Biochemist: The target is bacterial mannose-6-phosphate isomerase: MQRVVVANQARFAAEKMQKVPLFESGRFFCDLYCLAPGQSQRVHSHAESDKVYYVLSGRATIQVGGEVDEVDAGIAVLAPAGLAHGVDNRTAGPVTLLVFMAPRPEHG

The starting nanobody, numbered sequentially along its chain, is: QLQLVESGGGLVQAGGSLRLSCTASGSAYMMGWFRQGPGKEREFVAVINWSKGEIYYVDSVKGRFTISRDNAKNTLYLQMNSLKSEDTAVYYCAAKGPGFGARMYWGKGTRVTVSS

A model of the two together, with the target as the first chain:
């Protein structure tokens, strides 16, 4: 079986948030997002792909559509295909999320 | 446009102290200090969430560095005590503006050199 200790994969950089690939196939991505204090993933959308944000550590501020909320560790959020979504670390500590997206978006 | 002006860097002997200052030209919801040592990537040092008062330090500076603020002067401070040679770096002030996903603003940096 393929396995990874997710916490050991965390990477942070001062200039921007980091995306660490964990698992992928022709059908999906599974990444670890690592946001230092003040970092964000800009609001965007995927026309045909659903995305799940699962907060592993810290407290993330997440936007889905017109809704914005603070999301504690242990909570998962669905960003359905076509809805705008993003993540902002408005806390003084690091934030990590497990991010799963299916189907894979068209990547050319 | 948020402008950040640092001051207080200099040459200091190991075991000594310095106090860095950073004055912001406008409102920020978070401010903090980063540093870049010789041959290293820029690293996080300390941050304060301005509205909530939450503070975070990197482990290597805990107990030696103290971040604080003066709201009337819109100024962030970093009190650096018990300085070590590995603290030698250019120290950068950083701030995040209000709003979801707001960008980070950076000062030009102030050099701290710790001699043995």
């Amino acid at each position: 079986m393929q396995r990874v200790v997710v916490a050991n994969q965390a990477r942070f950089a001062a200039e921007k948030m980091q995306k660490v690939p964990l698992f992928e196939s022709g059908r999906f991505f599974c990444d670890l997002y690592c946001l230092a204090p003040g970092q964000s993933q800009r609001v965007h959308s995927h026309a045909e792909s659903d995305k799940v944000y699962y907060v592993l550590s810290g407290r993330a501020t997440i936007q889905v559509g017109g809704e914005v909320d603070e999301v504690d560790a242990g909570i998962a959020v669905l960003a359905p295909a076509g809805l705008a979504h993003g993540v902002d670390n408005r806390t003084a500590g690091p934030v990590t999320l497990l991010v799963f997206m299916a189907p894979r978006p068209e990547h050319g | 446009q948020l402008q950040l002006v640092e001051s207080g860097g200099g040459l200091v002997q190991a075991g000594g102290s310095l106090r860095l200052s950073c004055t912001a030209s406008g409102s920020a919801y978070m401010m903090g200090w980063f540093r870049q040592g010789p041959g290293k990537e820029r690293e996080f040092v300390a941050v304060i969430n301005w509205s909530k008062g939450e503070i975070y330090y990197v482990d290597s500076v805990k107990g030696r560095f103290t971040i604080s603020r003066d709201n009337a002067k819109n100024t962030l401070y970093l009190q650096m005590n018990s300085l070590k040679s590995e603290d030698t770096a250019v120290y950068y002030c950083a701030a995040k503006g209000p709003g979801f996903g707001a960008r980070m603003y950076w000062g030009k940096g102030t050099r701290v050199t710790v001699s043995s």

Structural biologist: All structures and effects on binding here are a model's predictions, presumably reasonable but not measured.

Biochemist: How does the mutant with I to V at position 55 and G to K at position 99 fare against the starting sequence?

Structural biologist: About equally, by prediction, so neither mutation is kept. Binder position 55 still grazes target A92, and 99 still hydrogen-bonds to target R90 through its backbone, which needs no particular side chain.

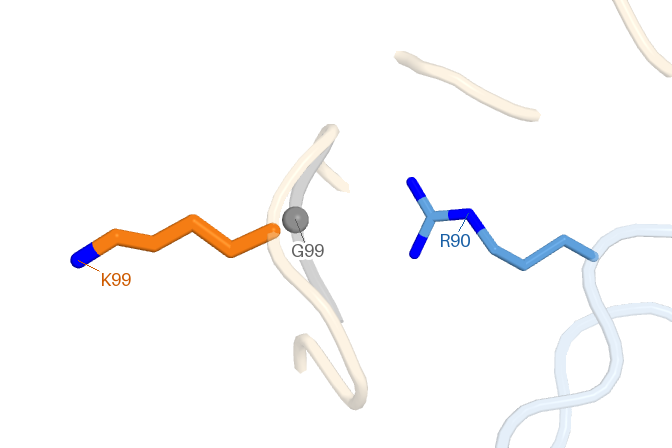
G to K at 99 beside target R90, with the old side chain gray, the new one orange and target residues blue. Throughout, dashed lines are the polar contacts of just the one model drawn; the text counts only contacts that most of the models share.

Biochemist: Would F to V at position 100 with G to P at position 101 make a stronger or weaker candidate?

Structural biologist: Far weaker, it seems, with no reliable docking predicted. Binder F100 lies against eight target residues, including V43, V68 and V87, while the binder's G101 backbone hydrogen-bonds to target D88. Valine covers less surface and proline lacks a backbone NH, so either could be responsible.

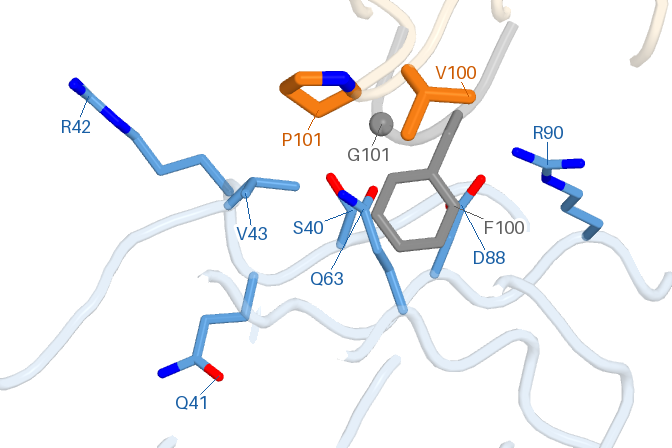
F to V at 100 and G to P at 101, near target V43, Q63 and D88.

Biochemist: Does binding survive K to R at position 52?

Structural biologist: Yes, and it is predicted to improve, making this the parent sequence. Arginine keeps the salt bridge to target E70 and remains near the like-charged target R59. The gain may lie elsewhere: binder E54 adds a hydrogen bond to target A92's backbone, and binder F44 meets target A36.

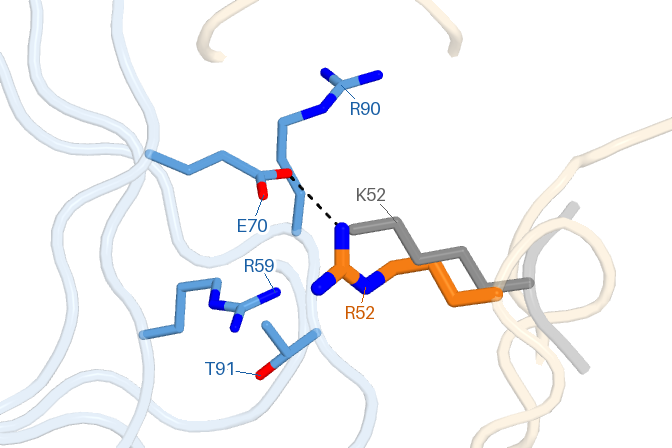
K to R at 52, with target R59 and E70.

Biochemist: How does N to W at position 49 compare with the parent sequence?

Structural biologist: It fares far worse in the model. Binder N49 hydrogen-bonds to target R90's backbone, whereas tryptophan yields no convincing complex. Its double ring is probably too bulky here.

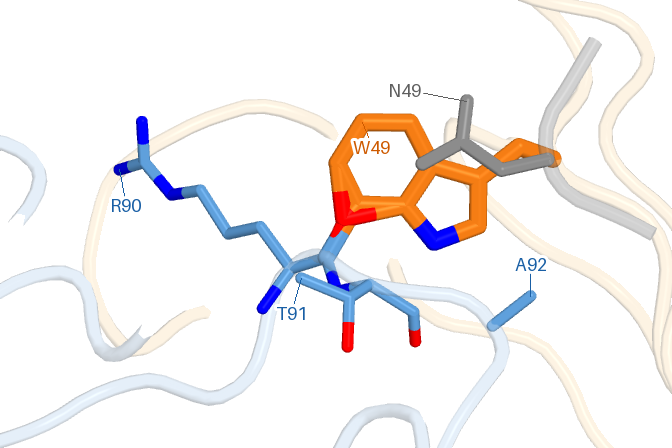
N to W at 49, with target R90, T91 and A92.

Biochemist: Stronger or weaker with M to F at position 30 and G to K at position 101?

Structural biologist: Much weaker, by prediction. Binder M30 rests on target R90 and T91, and binder G101 bonds to target D88, but the mutant cannot be placed with confidence. Either larger side chain might crowd the interface.

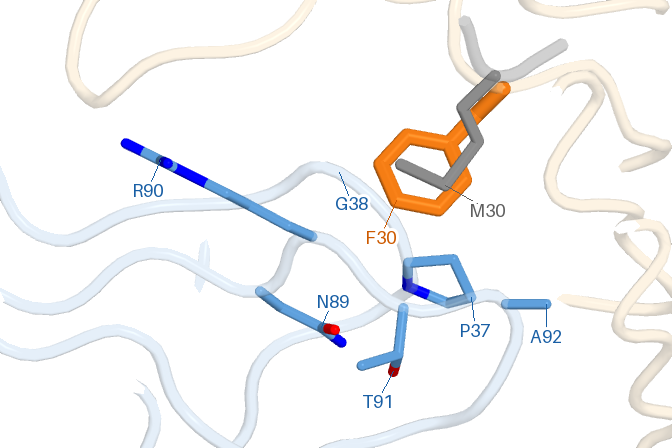
M to F at 30, with target P37, R90 and T91.

Biochemist: Does binding withstand N to Y at position 49 plus Y to F at position 56?

Structural biologist: No, it is expected to weaken sharply. Binder N49 normally bonds to target R90, and binder Y56 covers target A92, G93 and P94; the mutant has no dependable pose. I suspect the ring at 49, given the tryptophan result, though the mutations aren't separated.

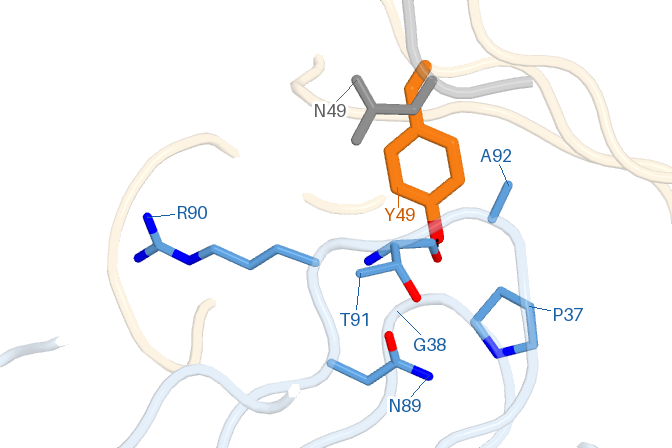
N to Y at 49, with target R90, T91 and A92.

Biochemist: How does Y to E at position 29 with S to D at position 51 fare?

Structural biologist: Better, the model says, and both join the parent sequence. Where binder Y29 leans on target R90, glutamate forms a salt bridge, although binder G99 loses its bond to that arginine. Binder position 51 makes no lasting contact either way, so the charge pairing is the likelier, but unproven, cause.

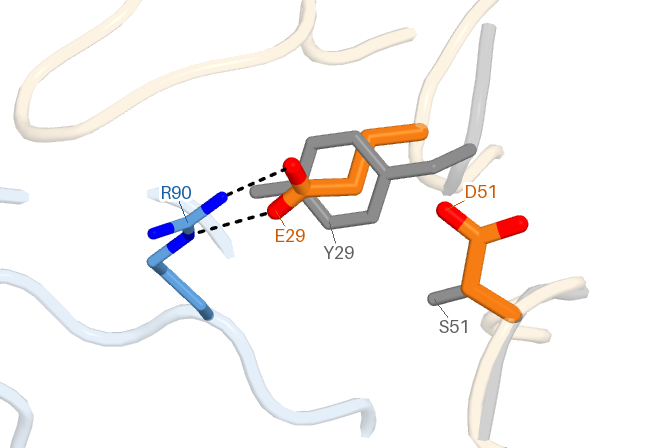
Y to E at 29 and S to D at 51, with target R90.

Biochemist: Would F to N at position 100 be a stronger or weaker candidate?

Structural biologist: Far weaker, with no trustworthy complex predicted. This isolates binder F100, whose ring spans target V43, T61 to Q63, V68 and G86 to D88. A small polar amide presumably cannot replace that broad, partly hydrophobic packing.

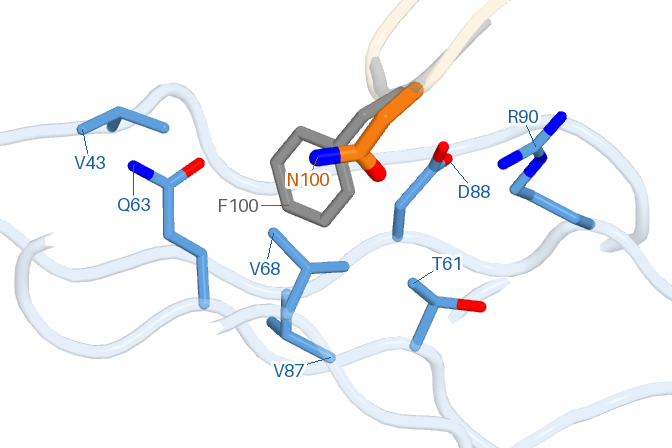
F to N at 100, with target V43, T61, V68 and V87.

Biochemist: Does binding stay intact with V to L at position 47 and G to Y at position 99?

Structural biologist: No, predicted binding falls steeply. Binder L47 touches target P37 and A92 as valine does, and binder position 99 goes from slight contact to a backbone hydrogen bond with target R90. However, binder F44 loses target F12 and A36, so added bulk may shift the fit.

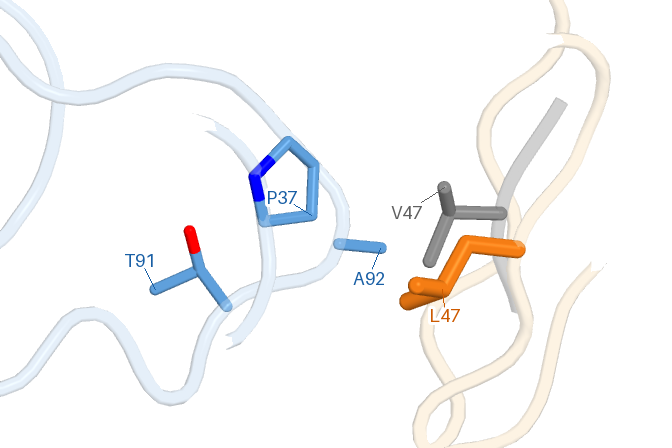
V to L at 47, with target P37 and A92.

Biochemist: How does G to L at position 99 with G to Y at position 101 compare?

Structural biologist: Far worse, as modelled. Binder L99 makes no stable contact. Binder Y101 keeps the bond to target D88 and adds contacts with target R42, V43, Q63 and G86, but binder F100 loses target V43, I62 and G86. The tyrosine may be competing for its neighbor's site.

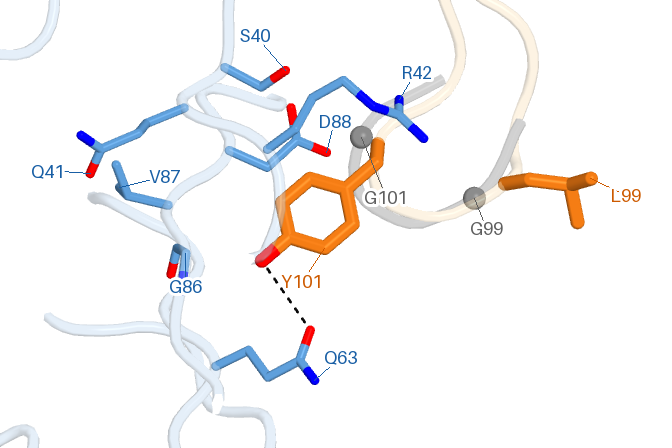
G to Y at 101 and G to L at 99, with target R42, Q63, G86 and D88.

Biochemist: Stronger or weaker with E to D at position 29 and R to L at position 52?

Structural biologist: Much weaker, the prediction suggests. Binder D29 still pairs with target R90, but leucine gives up arginine's salt bridge to target E70 and its hydrogen bond to target R90's backbone. Binder F44 also loses packing. Neither mutation can be blamed alone.

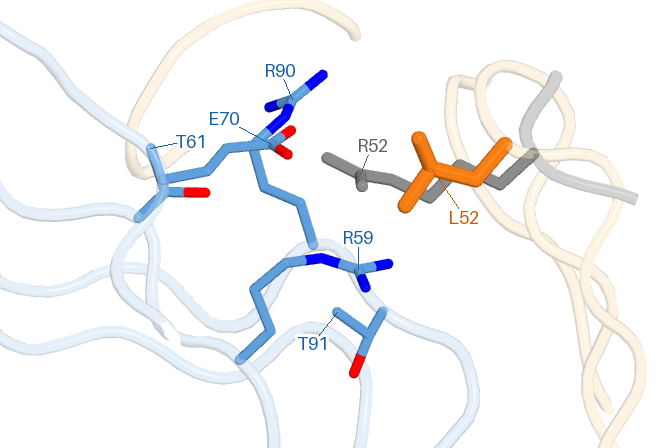
R to L at 52, with target R59, E70 and R90.

Biochemist: Does binding survive Y to W at position 56 and M to N at position 104 intact?

Structural biologist: No, it weakens in the model. Binder W56 covers the same target loop as tyrosine, and binder N104 stays against target G38, adding a hydrogen bond to its backbone. Those contacts don't explain the drop, though binder F100 loses target I62 and binder F44 loses target F12.

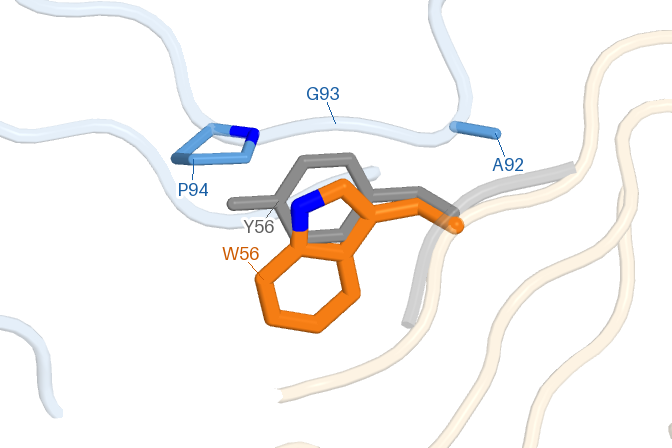
Y to W at 56, with target A92, G93 and P94.

Biochemist: How does Y to M at position 56 fare?

Structural biologist: About equally, by prediction, and the parent sequence stays. Methionine retains target A92 but not G93 or P94, suggesting that covering the whole loop with a ring is optional.

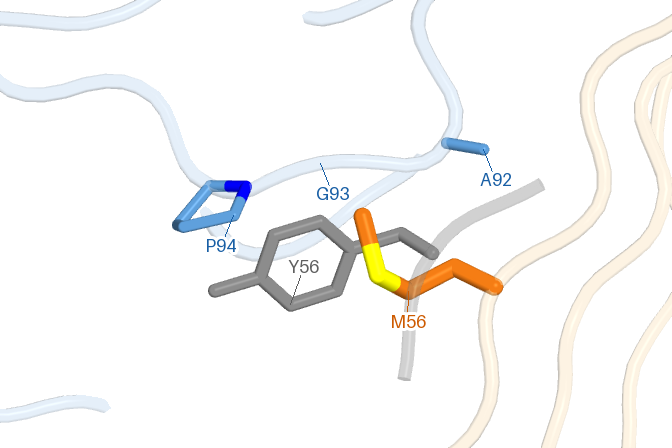
Y to M at 56, with target A92, G93 and P94.

Biochemist: Would V to L at position 47 with N to T at position 49 be stronger or weaker?

Structural biologist: Weaker, the model suggests. Leucine again preserves valine's contacts, while threonine trades the hydrogen bond to target R90 for packing against target T91 and A92. The penalty is milder than with rings at binder position 49, consistent with limited room there, though leucine may contribute.

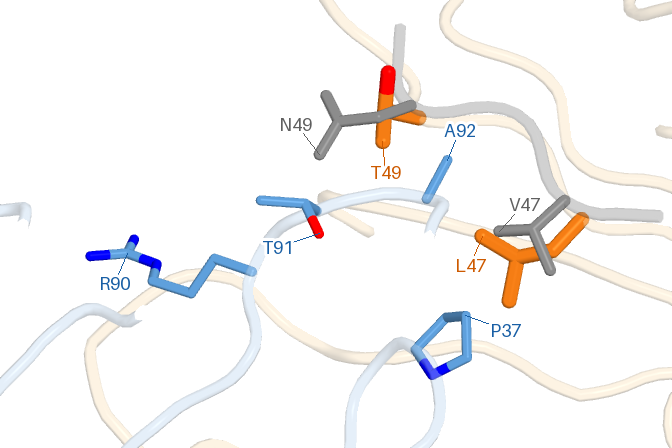
V to L at 47 and N to T at 49, with target P37, R90, T91 and A92.

Biochemist: Does binding hold with I to D at position 55 and G to E at position 99?

Structural biologist: No, it is predicted to weaken greatly. Binder position 55 still only brushes target A92, and binder E99 gains a backbone hydrogen bond to target R90, so their contacts offer little explanation. Elsewhere, binder M30 loses target T91, and binder R42 loses a backbone bond to target A14.

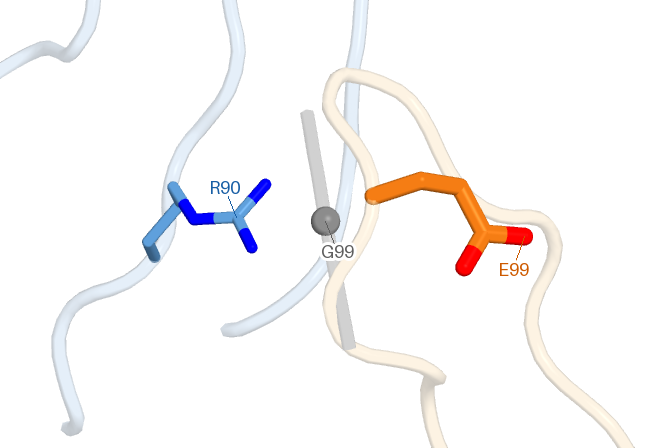
G to E at 99, with target R90.

Biochemist: How does M to S at position 104 compare with the parent sequence?

Structural biologist: It fares worse in the prediction. Methionine sits against target G38, which serine hardly reaches. Glycine offers only backbone to pack against, so the binder probably needs a longer side chain to close the gap.

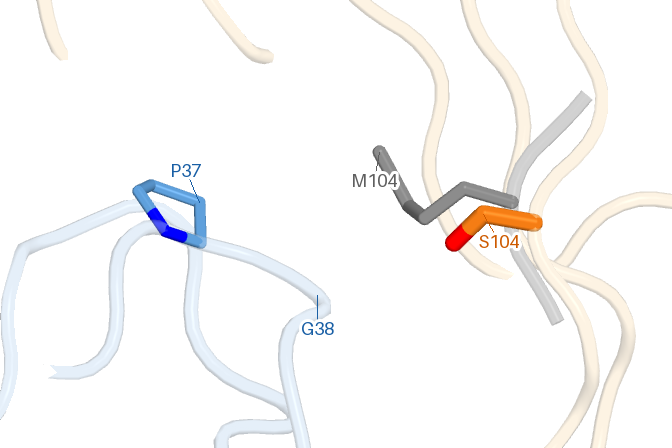
M to S at 104, with target P37 and G38.

Biochemist: Stronger or weaker with M to L at position 30 and R to G at position 52?

Structural biologist: Stronger, as computed, and both enter the parent sequence. Leucine keeps target R90 and T91 but releases P37. Glycine forfeits the salt bridge to target E70, yet removes a positive charge near target R59 and R90. Reduced repulsion can't be the whole story, since the mutant with leucine at 52 also removes that charge. Binder N49 loses its hydrogen bond too, so that bond seems dispensable.

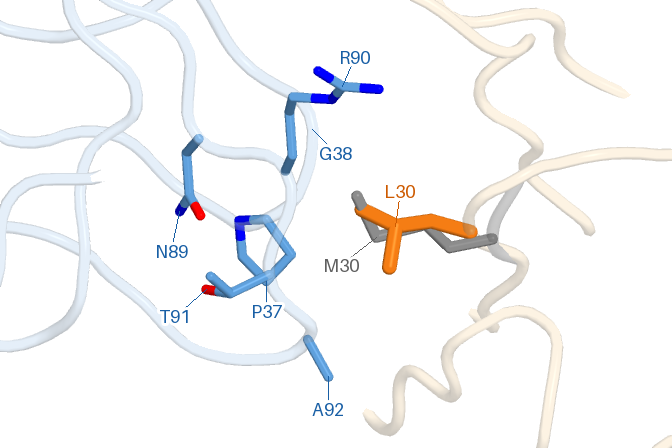
M to L at 30, with target P37, R90 and T91.

Biochemist: Does binding survive Y to D at position 56 and F to Y at position 100?

Structural biologist: No, modelled binding drops sharply. Binder D56 abandons the loop packing and merely skims target A92. Binder Y100 hydrogen-bonds to the backbone of target G86 and V87 but loses target I62. Either the short acid or the extra hydroxyl could unsettle the fit, and binder F44 loses target F12, A36 and P37.

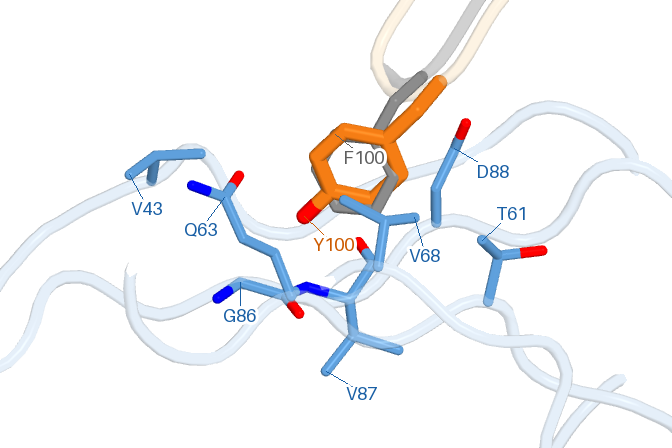
F to Y at 100, with target V43, G86, V87 and D88.

Biochemist: Which sequence ranks best overall?

Structural biologist: The one carrying E29, L30, D51 and G52, predicted to be far better than the start, with a confidently modelled interface: QLQLVESGGGLVQAGGSLRLSCTASGSAELMGWFRQGPGKEREFVAVINWDGGEIYYVDSVKGRFTISRDNAKNTLYLQMNSLKSEDTAVYYCAAKGPGFGARMYWGKGTRVTVSS

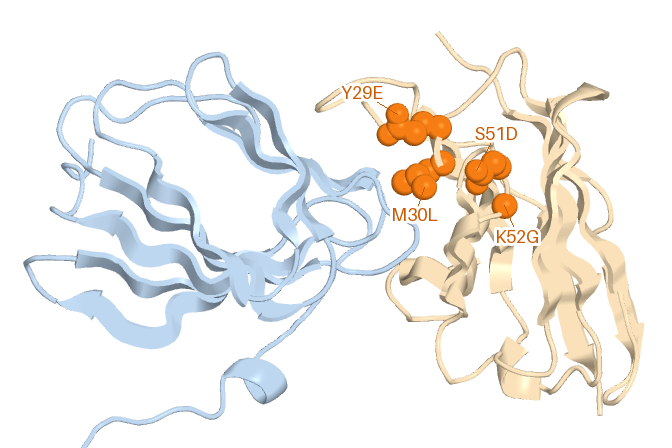
The final complex, target pale blue and binder pale orange, with side chains that differ from the start as orange spheres.

Biochemist: What does this target want from a binder?

Structural biologist: The predictions favor phenylalanine at binder position 100, against the target's strands, with glycine at 101 bonding to target D88. Around target R90, they favor binder glutamate at 29, leucine at 30 and compact asparagine at 49, although the gains at 29 and 30 come paired with D51 and G52. Binder position 56 accepts tyrosine or methionine against target A92, and 104 does best with methionine against target G38.

In support, binder F44 and V47 cover target P37, while binder K96 and E54 form salt bridges with target D88 and R59, respectively. The predictions discourage rings at binder position 49, small side chains at 100 or 104 and, judging only from paired mutations, replacing G101 or V47. Extra hydrogen bonds seem a poor trade when they cost existing packing.